# Minibinder mutations against a PepSY domain-containing protein

The target was a PepSY domain-containing protein.

Target sequence: MLKKTLTALTAAAALSAGAAMADRPGADWISIEQALSSAKQAGYTQIHKIEADDAGYWEGEGTKQDNRLYEFRVDGKTGKVIREQLDN

Starting binder sequence: ERYSLVVFFRRPPSRESLDRIVRELRRLARRNGFRVEEPRRNEEGNPYIVIDLGRRRFSEAYRAMEDVIRIIRDIDPSLNRSYNAAIYPEER

Predicted complex (target, then binder):
């Protein structure tokens, strides 16, 4: 099973895949720092990634106290965590 | 574990802001034993910065990400909604 072949260069390409929307996030969104804070308040102890998504949320990956990795979304305008899913 | 931190700008910063950010990231790197690669651009021209964090605990890599976010905020808060950040394990 090949589960740790990702390099920093490959990772940079993956991060850029969602960059097509020049107008998002807009000025009415919470900041990346606020999105991080919201995730921590929702119980994420280690956050690996936080990135804007054109659908209107900050998408992240992180672990909770159960030490399992989750994908999560923070609503870009309200700052509420709106989806949590185990990252398989 | 070896980690890298990647900061990807969805909108390019001004030249002045990017230069100031890189300078402050290099100061952080000298204090902590990180290495800041020269900024690169993706195929669409978006700049990104890779910071080689070396071998350390994830909690230390996460603290580095928080420090970088604060640095960018302090230099140019108009960027606070304009970049993505991620920590990746490095193979080796």
């Amino acid at each position: 099973m090949l589960k740790k072949t990702l390099t920093a260069l490959t990772a940079a390409a993956a991060l850029s895949a969602g960059a097509a929307m020049a107008d998002r996030p807009g000025a009415d969104w919470i900041s990346i720092e606020q999105a991080l804070s919201s995730a921590k308040q929702a119980g994420y102890t280690q956050i690996h990634k936080i990135e804007a998504d054109d659908a209107g949320y900050w998408e992240g990956e992180g672990t909770k106290q159960d030490n399992r990795l989750y994908e999560f979304r923070v609503d870009g305008k309200t700052g509420k965590v709106i989806r949590e899913q185990l990252d398989n | 574990e070896r980690y890298s931190l990647v900061v990807f700008f969805r909108r390019p910063p001004s030249r002045e802001s990017l230069d100031r950010i890189v300078r402050e990231l290099r100061r952080l790197a000298r204090r902590n034993g990180f290495r800041v690669e020269e900024p690169r651009r993706n195929e669409e021209g978006n700049p990104y910065i890779v910071i080689d964090l070396g071998r350390r605990r994830f909690s230390e890599a996460y603290r580095a990400m928080e420090d970088v976010i604060r640095i960018i905020r302090d230099i140019d808060p108009s960027l606070n909604r304009s970049y993505n950040a991620a920590i990746y394990p490095e193979e080796r």

All structures and mutation effects were inferred from a computer model's assessment of the interface, not measured.

## Helix 3 and the paired strand

Design 1 introduced p.Asn80Val in the binder's helix 3, where asparagine had rested against target Ser31 and shared a backbone hydrogen bond with target Ile32. It would seem that the mutation left predicted affinity higher, and this design became the incumbent. Valine kept the same contacts, while binder Tyr62 lost touch with target Leu36. The contacts did not explain the gain, although a less polar side chain may have suited the site.

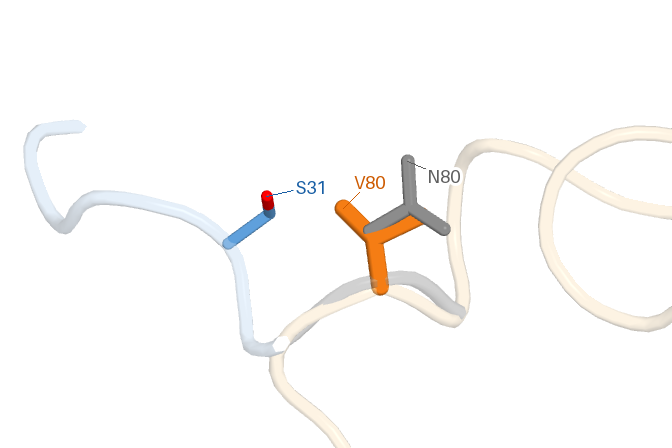
The site of p.Asn80Val beside target Ser31, with the old side chain gray, the new one orange and the target blue. The close-ups each come from a single predicted structure, whose polar contacts are dashed; some don't hold up in repeat predictions, and the text doesn't count them.

Design 2 added p.Tyr83Met/p.Asn84Asp in binder strand 4, which paired with a target strand. Tyr83 had lain against target Ile32, and Asn84 had touched target Leu15 and Glu51 while hydrogen bonding to the Ala52 backbone. The computed call was better, and both mutations were carried forward. Met83 still met Ile32, and Asp84 kept the Ala52 bond despite the like charge of Glu51 nearby. Among other changes, binder Arg10 gained a bond to the Ala52 backbone, and binder Glu66 lost its salt bridge to target Lys40. Flexible methionine may have fitted better than a ring, but this design alone could not apportion credit.

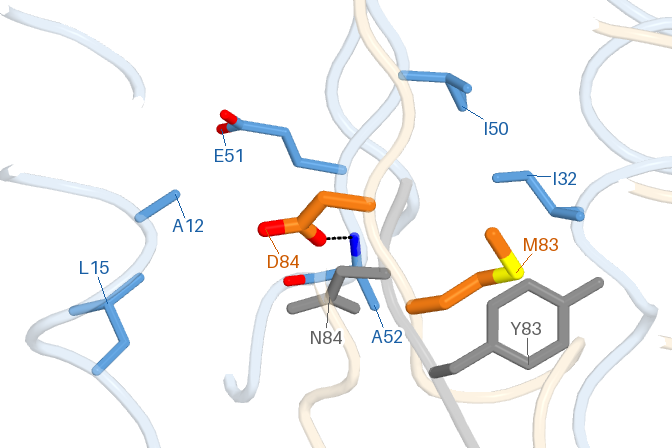
The p.Tyr83Met/p.Asn84Asp pair with target Leu15, Ile32, Glu51 and Ala52.

Design 3 tried p.Ile87Gln farther along strand 4, where the isoleucine's backbone had bonded to that of target His48. The mutation left a far weaker predicted binder and was dropped. The model could not place the variant reliably, so its contacts were unknown. Isoleucine is nonpolar and favors strands, and losing either property could have undermined the pairing.

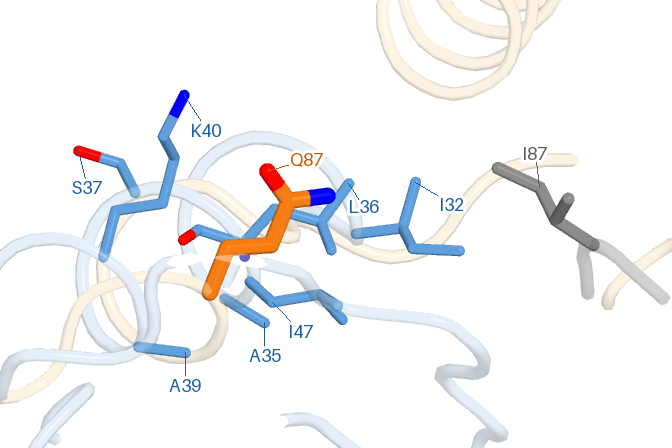
The p.Ile87Gln variant overlaid on the incumbent's pose, near target Ile32, Leu36, Lys40 and Ile47.

## The sheet and its flanking loops and helices

Design 4 made p.Phe8Val in binder strand 1, replacing a ring that had touched target Ser16. Incorporating it did not appreciably alter predicted affinity, and the incumbent stayed. Valine met target Leu15 instead, and binder Ser82 came against target Pro25, so the ring appeared dispensable.

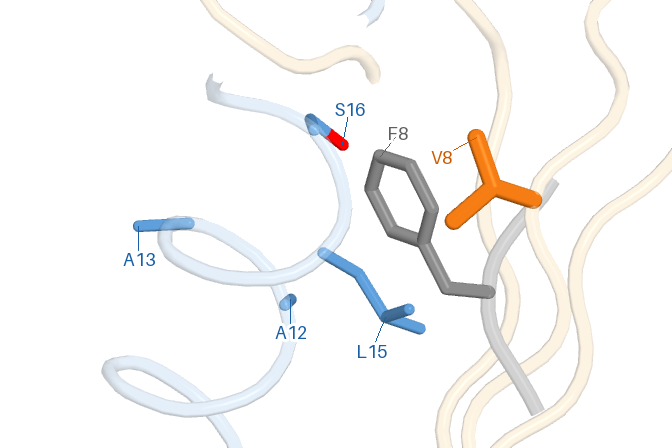
The p.Phe8Val site with target Ala12, Leu15 and Ser16.

Design 5 combined p.Arg10Gln/p.Arg73Lys. Arg10, in a binder loop, had touched target Ala52 and bonded to its backbone; Arg73, in helix 2, had formed a salt bridge with target Glu33. The pair seemed to leave modelled affinity lower and was not kept. Both replacements preserved those interactions, so the contacts revealed neither the cause nor the mutation responsible.

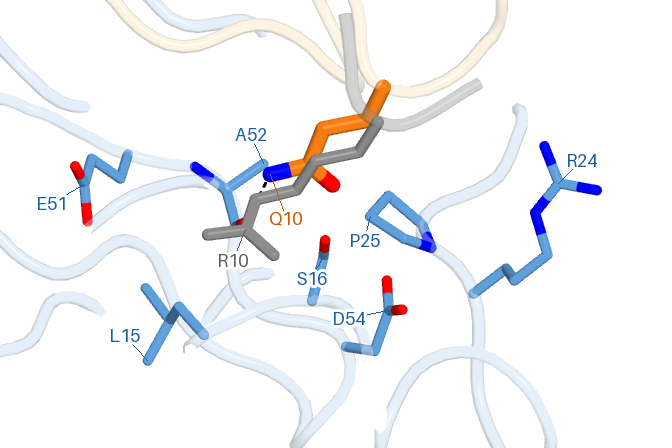
The p.Arg10Gln site with target Arg24, Glu51, Ala52 and Asp54.

Design 6 changed strand 4 with p.Met83Gln/p.Ile87Leu. Met83 had leaned on target Ile32, and Ile87 had paired with the backbone of target His48. The mutations left the binder much weaker in the prediction and were discarded. No dependable binding arrangement emerged. A polar amide beside Ile32 could have been costly, as could leucine's lower preference for strands, but the effects were not separated.

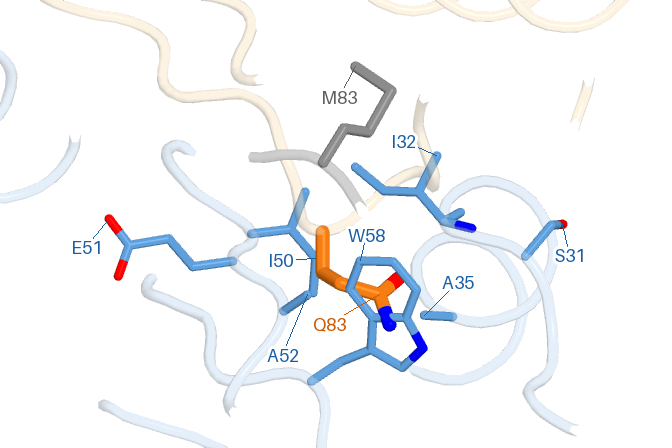
The p.Met83Gln site overlaid on the incumbent's pose, with target Ile32, Ile50, Ala52 and Trp58.

Design 7 tested p.Asp84Phe, removing the strand 4 carboxylate that had sat beside target Glu51 and bonded to the target's Ala52 backbone. The predicted call was worse, so aspartate remained. The ring reached target Leu15, Lys49 and Glu51, but the pose shifted and position 84 lost its hydrogen bond. That loss probably outweighed both the added packing and a new backbone bond between binder Met83 and Ala52.

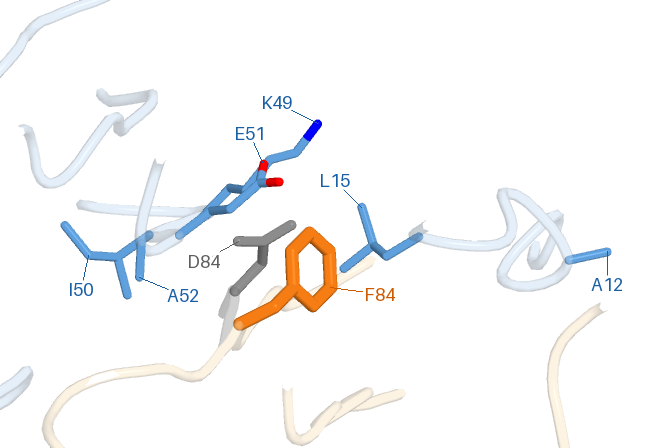
The p.Asp84Phe site with target Leu15, Lys49, Glu51 and Ala52.

Design 8 placed p.Ile69Thr in binder helix 2, where isoleucine had covered target Ile32 and Glu33. Incorporating it reduced expected affinity, and it was set aside. Threonine touched only Ile32, and the binder moved on the target. The smaller, more polar side chain presumably covered this part of the target helix less well.

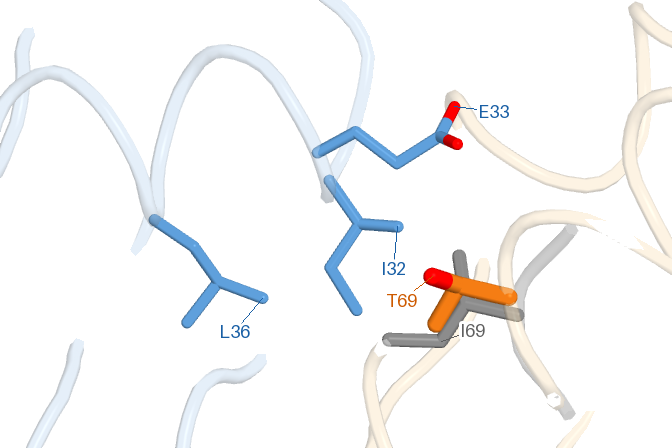
The p.Ile69Thr site with target Ile32, Glu33 and Leu36.

Design 9 altered binder loops with p.Arg11Asp/p.Glu43Gly. Arg11 had only grazed target Arg24, and Glu43 had no consistent partner on the target. It would seem that the pair left predicted affinity about where it was, and the incumbent stood. Asp11 formed a salt bridge with Arg24, while Gly43 remained uninvolved. Either the bridge was worth little, as is common for charges exposed to water, or the glycine offset it.

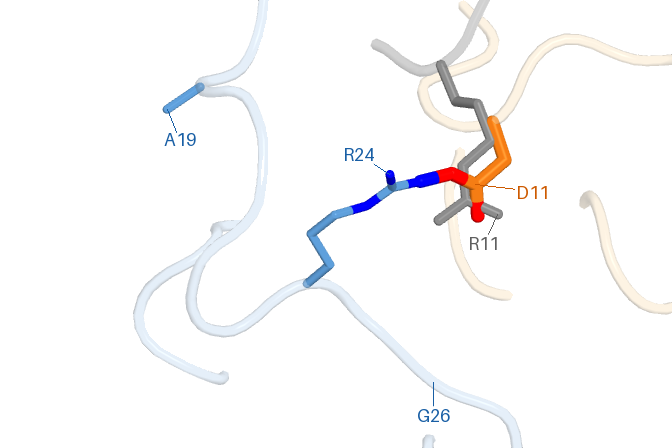
The p.Arg11Asp site with target Ala19, Arg24 and Gly26.

Design 10 introduced p.Asp84Val at the strand 4 aspartate that had touched target Glu51 and bonded to target Ala52. The computed call was far worse, and valine was rejected. It packed against target Leu15 and Glu51 but could not supply the side-chain hydrogen bond. Binder Val80 also lost its contact with target Ser31 and its backbone bond to Ile32, suggesting that the disturbance had spread to helix 3.

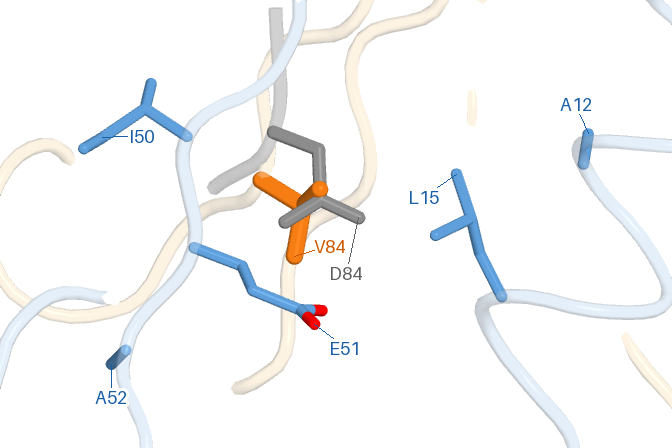
The p.Asp84Val site with target Leu15, Glu51 and Ala52.

Design 11 made p.Arg81Phe in binder helix 3. Arginine had lain against target Ala27 and Trp29 and hydrogen bonded to the Trp29 backbone. The mutation left a far weaker binder in the model and was not adopted. Its placement was too uncertain for contacts to be read, but phenylalanine's inability to donate that bond was a plausible cause.

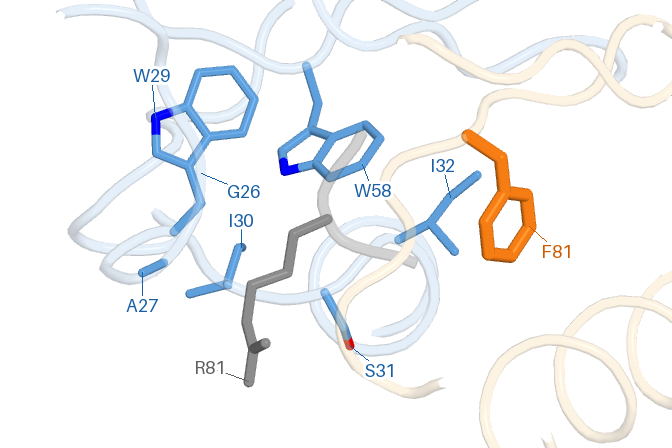
The p.Arg81Phe variant overlaid on the incumbent's pose, near target Ala27, Trp29 and Ile30.

Design 12 combined p.Asn42Phe/p.Ala85Thr. Asn42, in binder strand 2, had brushed target Ser16, and Ala85, in strand 4, had paired with the backbone of target Ile50. Incorporating both sharply reduced predicted affinity, and neither was kept. Phe42 met target Ala11, Ala12 and Leu15, while Thr85 retained the backbone bond and reached target Ile32. The pose shifted, so extra bulk at either site may have displaced the binder.

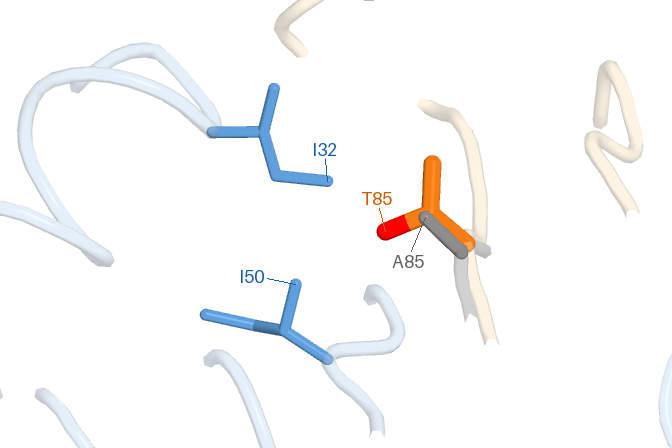
The p.Ala85Thr site with target Ile32 and Ile50.

## Around target Trp29 and Ala52

Design 13 tried p.Ser82Ala in the binder loop leading into strand 4, where serine had made only glancing contact with target Ala52 and Trp58. The mutation appeared to leave modelled affinity higher, and this design became the incumbent. Alanine also touched the target only lightly, at Pro25, Ala52 and Trp58, but binder Met83 gained a backbone bond with Ala52. The benefit was probably indirect, arising from an extension of the strand pairing.

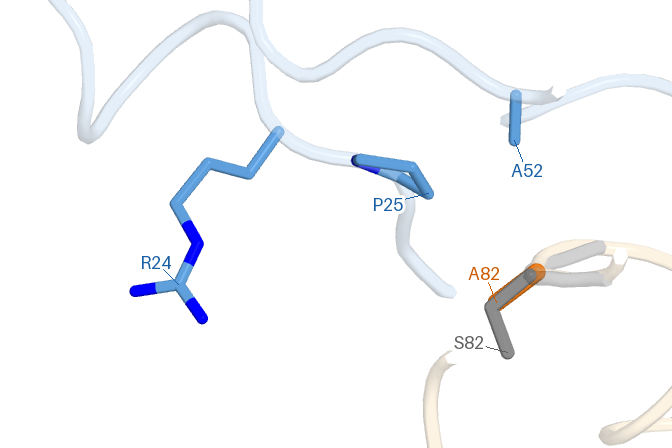
The p.Ser82Ala site with target Arg24, Pro25 and Ala52.

Design 14 introduced p.Arg81Tyr in helix 3, where the incumbent's arginine had touched target Ala27 and bonded to the target's Trp29 backbone. The predicted call was worse, and arginine stayed. Tyrosine lay along target Trp29, Ile30 and Ser31 without that bond, and binder Met83 lost its pairing with target Ala52. As with phenylalanine, a ring seemed a poor substitute for arginine's long, flexible hydrogen bond donor.

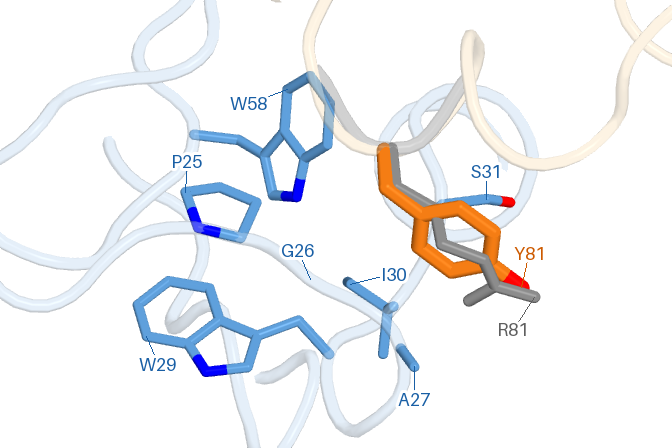
The p.Arg81Tyr site with target Trp29, Ile30 and Ser31, the old binder overlaid on the new pose.

Design 15 combined p.Arg10Pro/p.Asp84Glu. Both the loop arginine and the strand aspartate had bonded to the backbone of target Ala52. The mutations left a weaker predicted binder and were dropped. Pro10 made no lasting target contact, and Glu84 stayed beside the like-charged target Glu51 without bonding to Ala52. Either missing bond could have explained the decline.

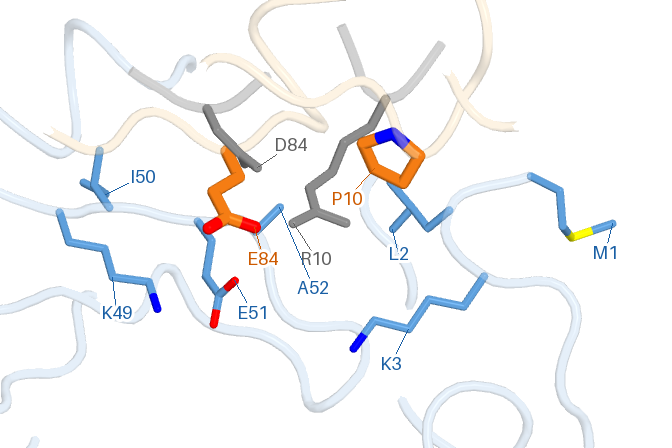
The p.Arg10Pro/p.Asp84Glu pair with target Lys49, Ile50, Glu51 and Ala52.

## Along the target helix

Design 16 restored the starting residue with p.Met83Tyr. The strand 4 methionine had packed against target Ile32 and paired with the target's Ala52 backbone. Incorporating tyrosine greatly reduced computed affinity, so methionine was retained. The ring still touched Ile32, but the pose shifted, the Ala52 pairing vanished, and binder Val80 and Tyr62 lost their packing against target Ile32 and Lys40, respectively. Tyrosine was probably too bulky here, which suggested that methionine had contributed to the gain in design 2.

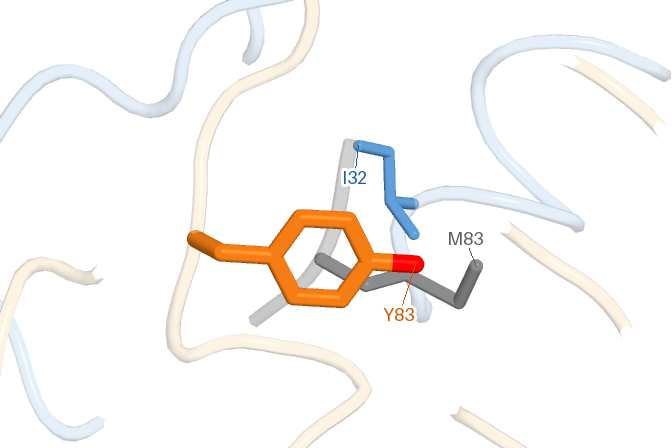
The p.Met83Tyr site beside target Ile32.

Design 17 made p.Tyr62Gln in binder helix 2, where the ring had rested on target Lys40 and Ile47. It would seem that the mutation left predicted affinity essentially unchanged, and the incumbent stayed. Glutamine bonded to the Ile47 backbone, binder Phe58 came against Ile47, and binder Glu66 regained its salt bridge with Lys40. These interactions may have compensated for the missing ring.

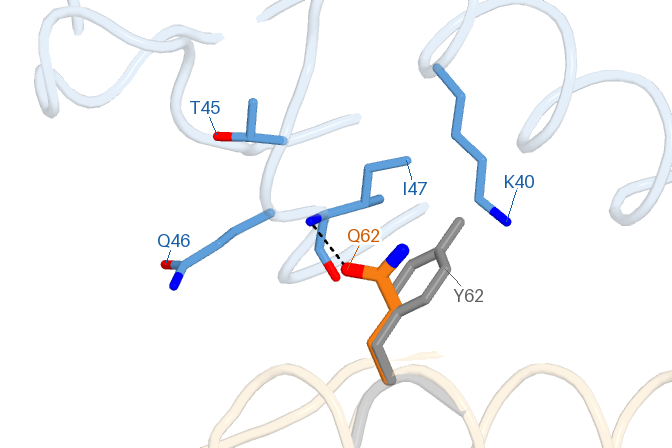
The p.Tyr62Gln site with target Lys40, Gln46 and Ile47, the old binder overlaid on the new pose.

## The whole interface

The best binder was design 13, carrying p.Asn80Val/p.Ser82Ala/p.Tyr83Met/p.Asn84Asp. It was predicted to be far better than the starting binder, and its interface was modelled with confidence.

Final binder sequence: ERYSLVVFFRRPPSRESLDRIVRELRRLARRNGFRVEEPRRNEEGNPYIVIDLGRRRFSEAYRAMEDVIRIIRDIDPSLVRAMDAAIYPEER

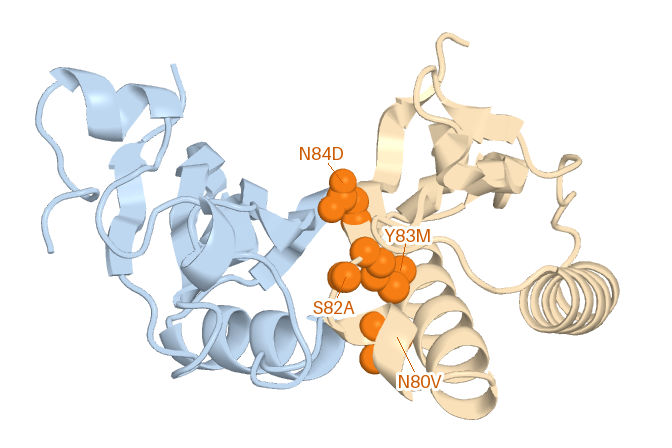
The final complex, with the target pale blue, the binder pale orange and the side chains that differ from the start as orange spheres.

The predictions favored a binder that paired with the target's strand, joining the backbones of binder residues 83, 85 and 87 to target Ala52, Ile50 and His48. Around target Ile32 they favored nonpolar, nonaromatic side chains: binder Ile69, Val80 and Met83. They also preferred a small alanine at binder position 82, a short hydrogen bonding side chain such as aspartate at 84 for the target's Ala52 backbone, and arginine at 81 for its Trp29 backbone. Isoleucine was the best residue tried at binder position 87. Keeping binder Arg10, Arg73 and Ala85 looked prudent, although each was changed only alongside another mutation.

Binder positions 8, 11, 43 and 62 tolerated the replacements tried, without gain. The predictions disfavored aromatic rings at binder positions 81, 83 and 84, valine at 84, and polar replacements for Ile69 or Ile87. Added packing did not pay when it shifted the pose or cost a hydrogen bond to the target's backbone.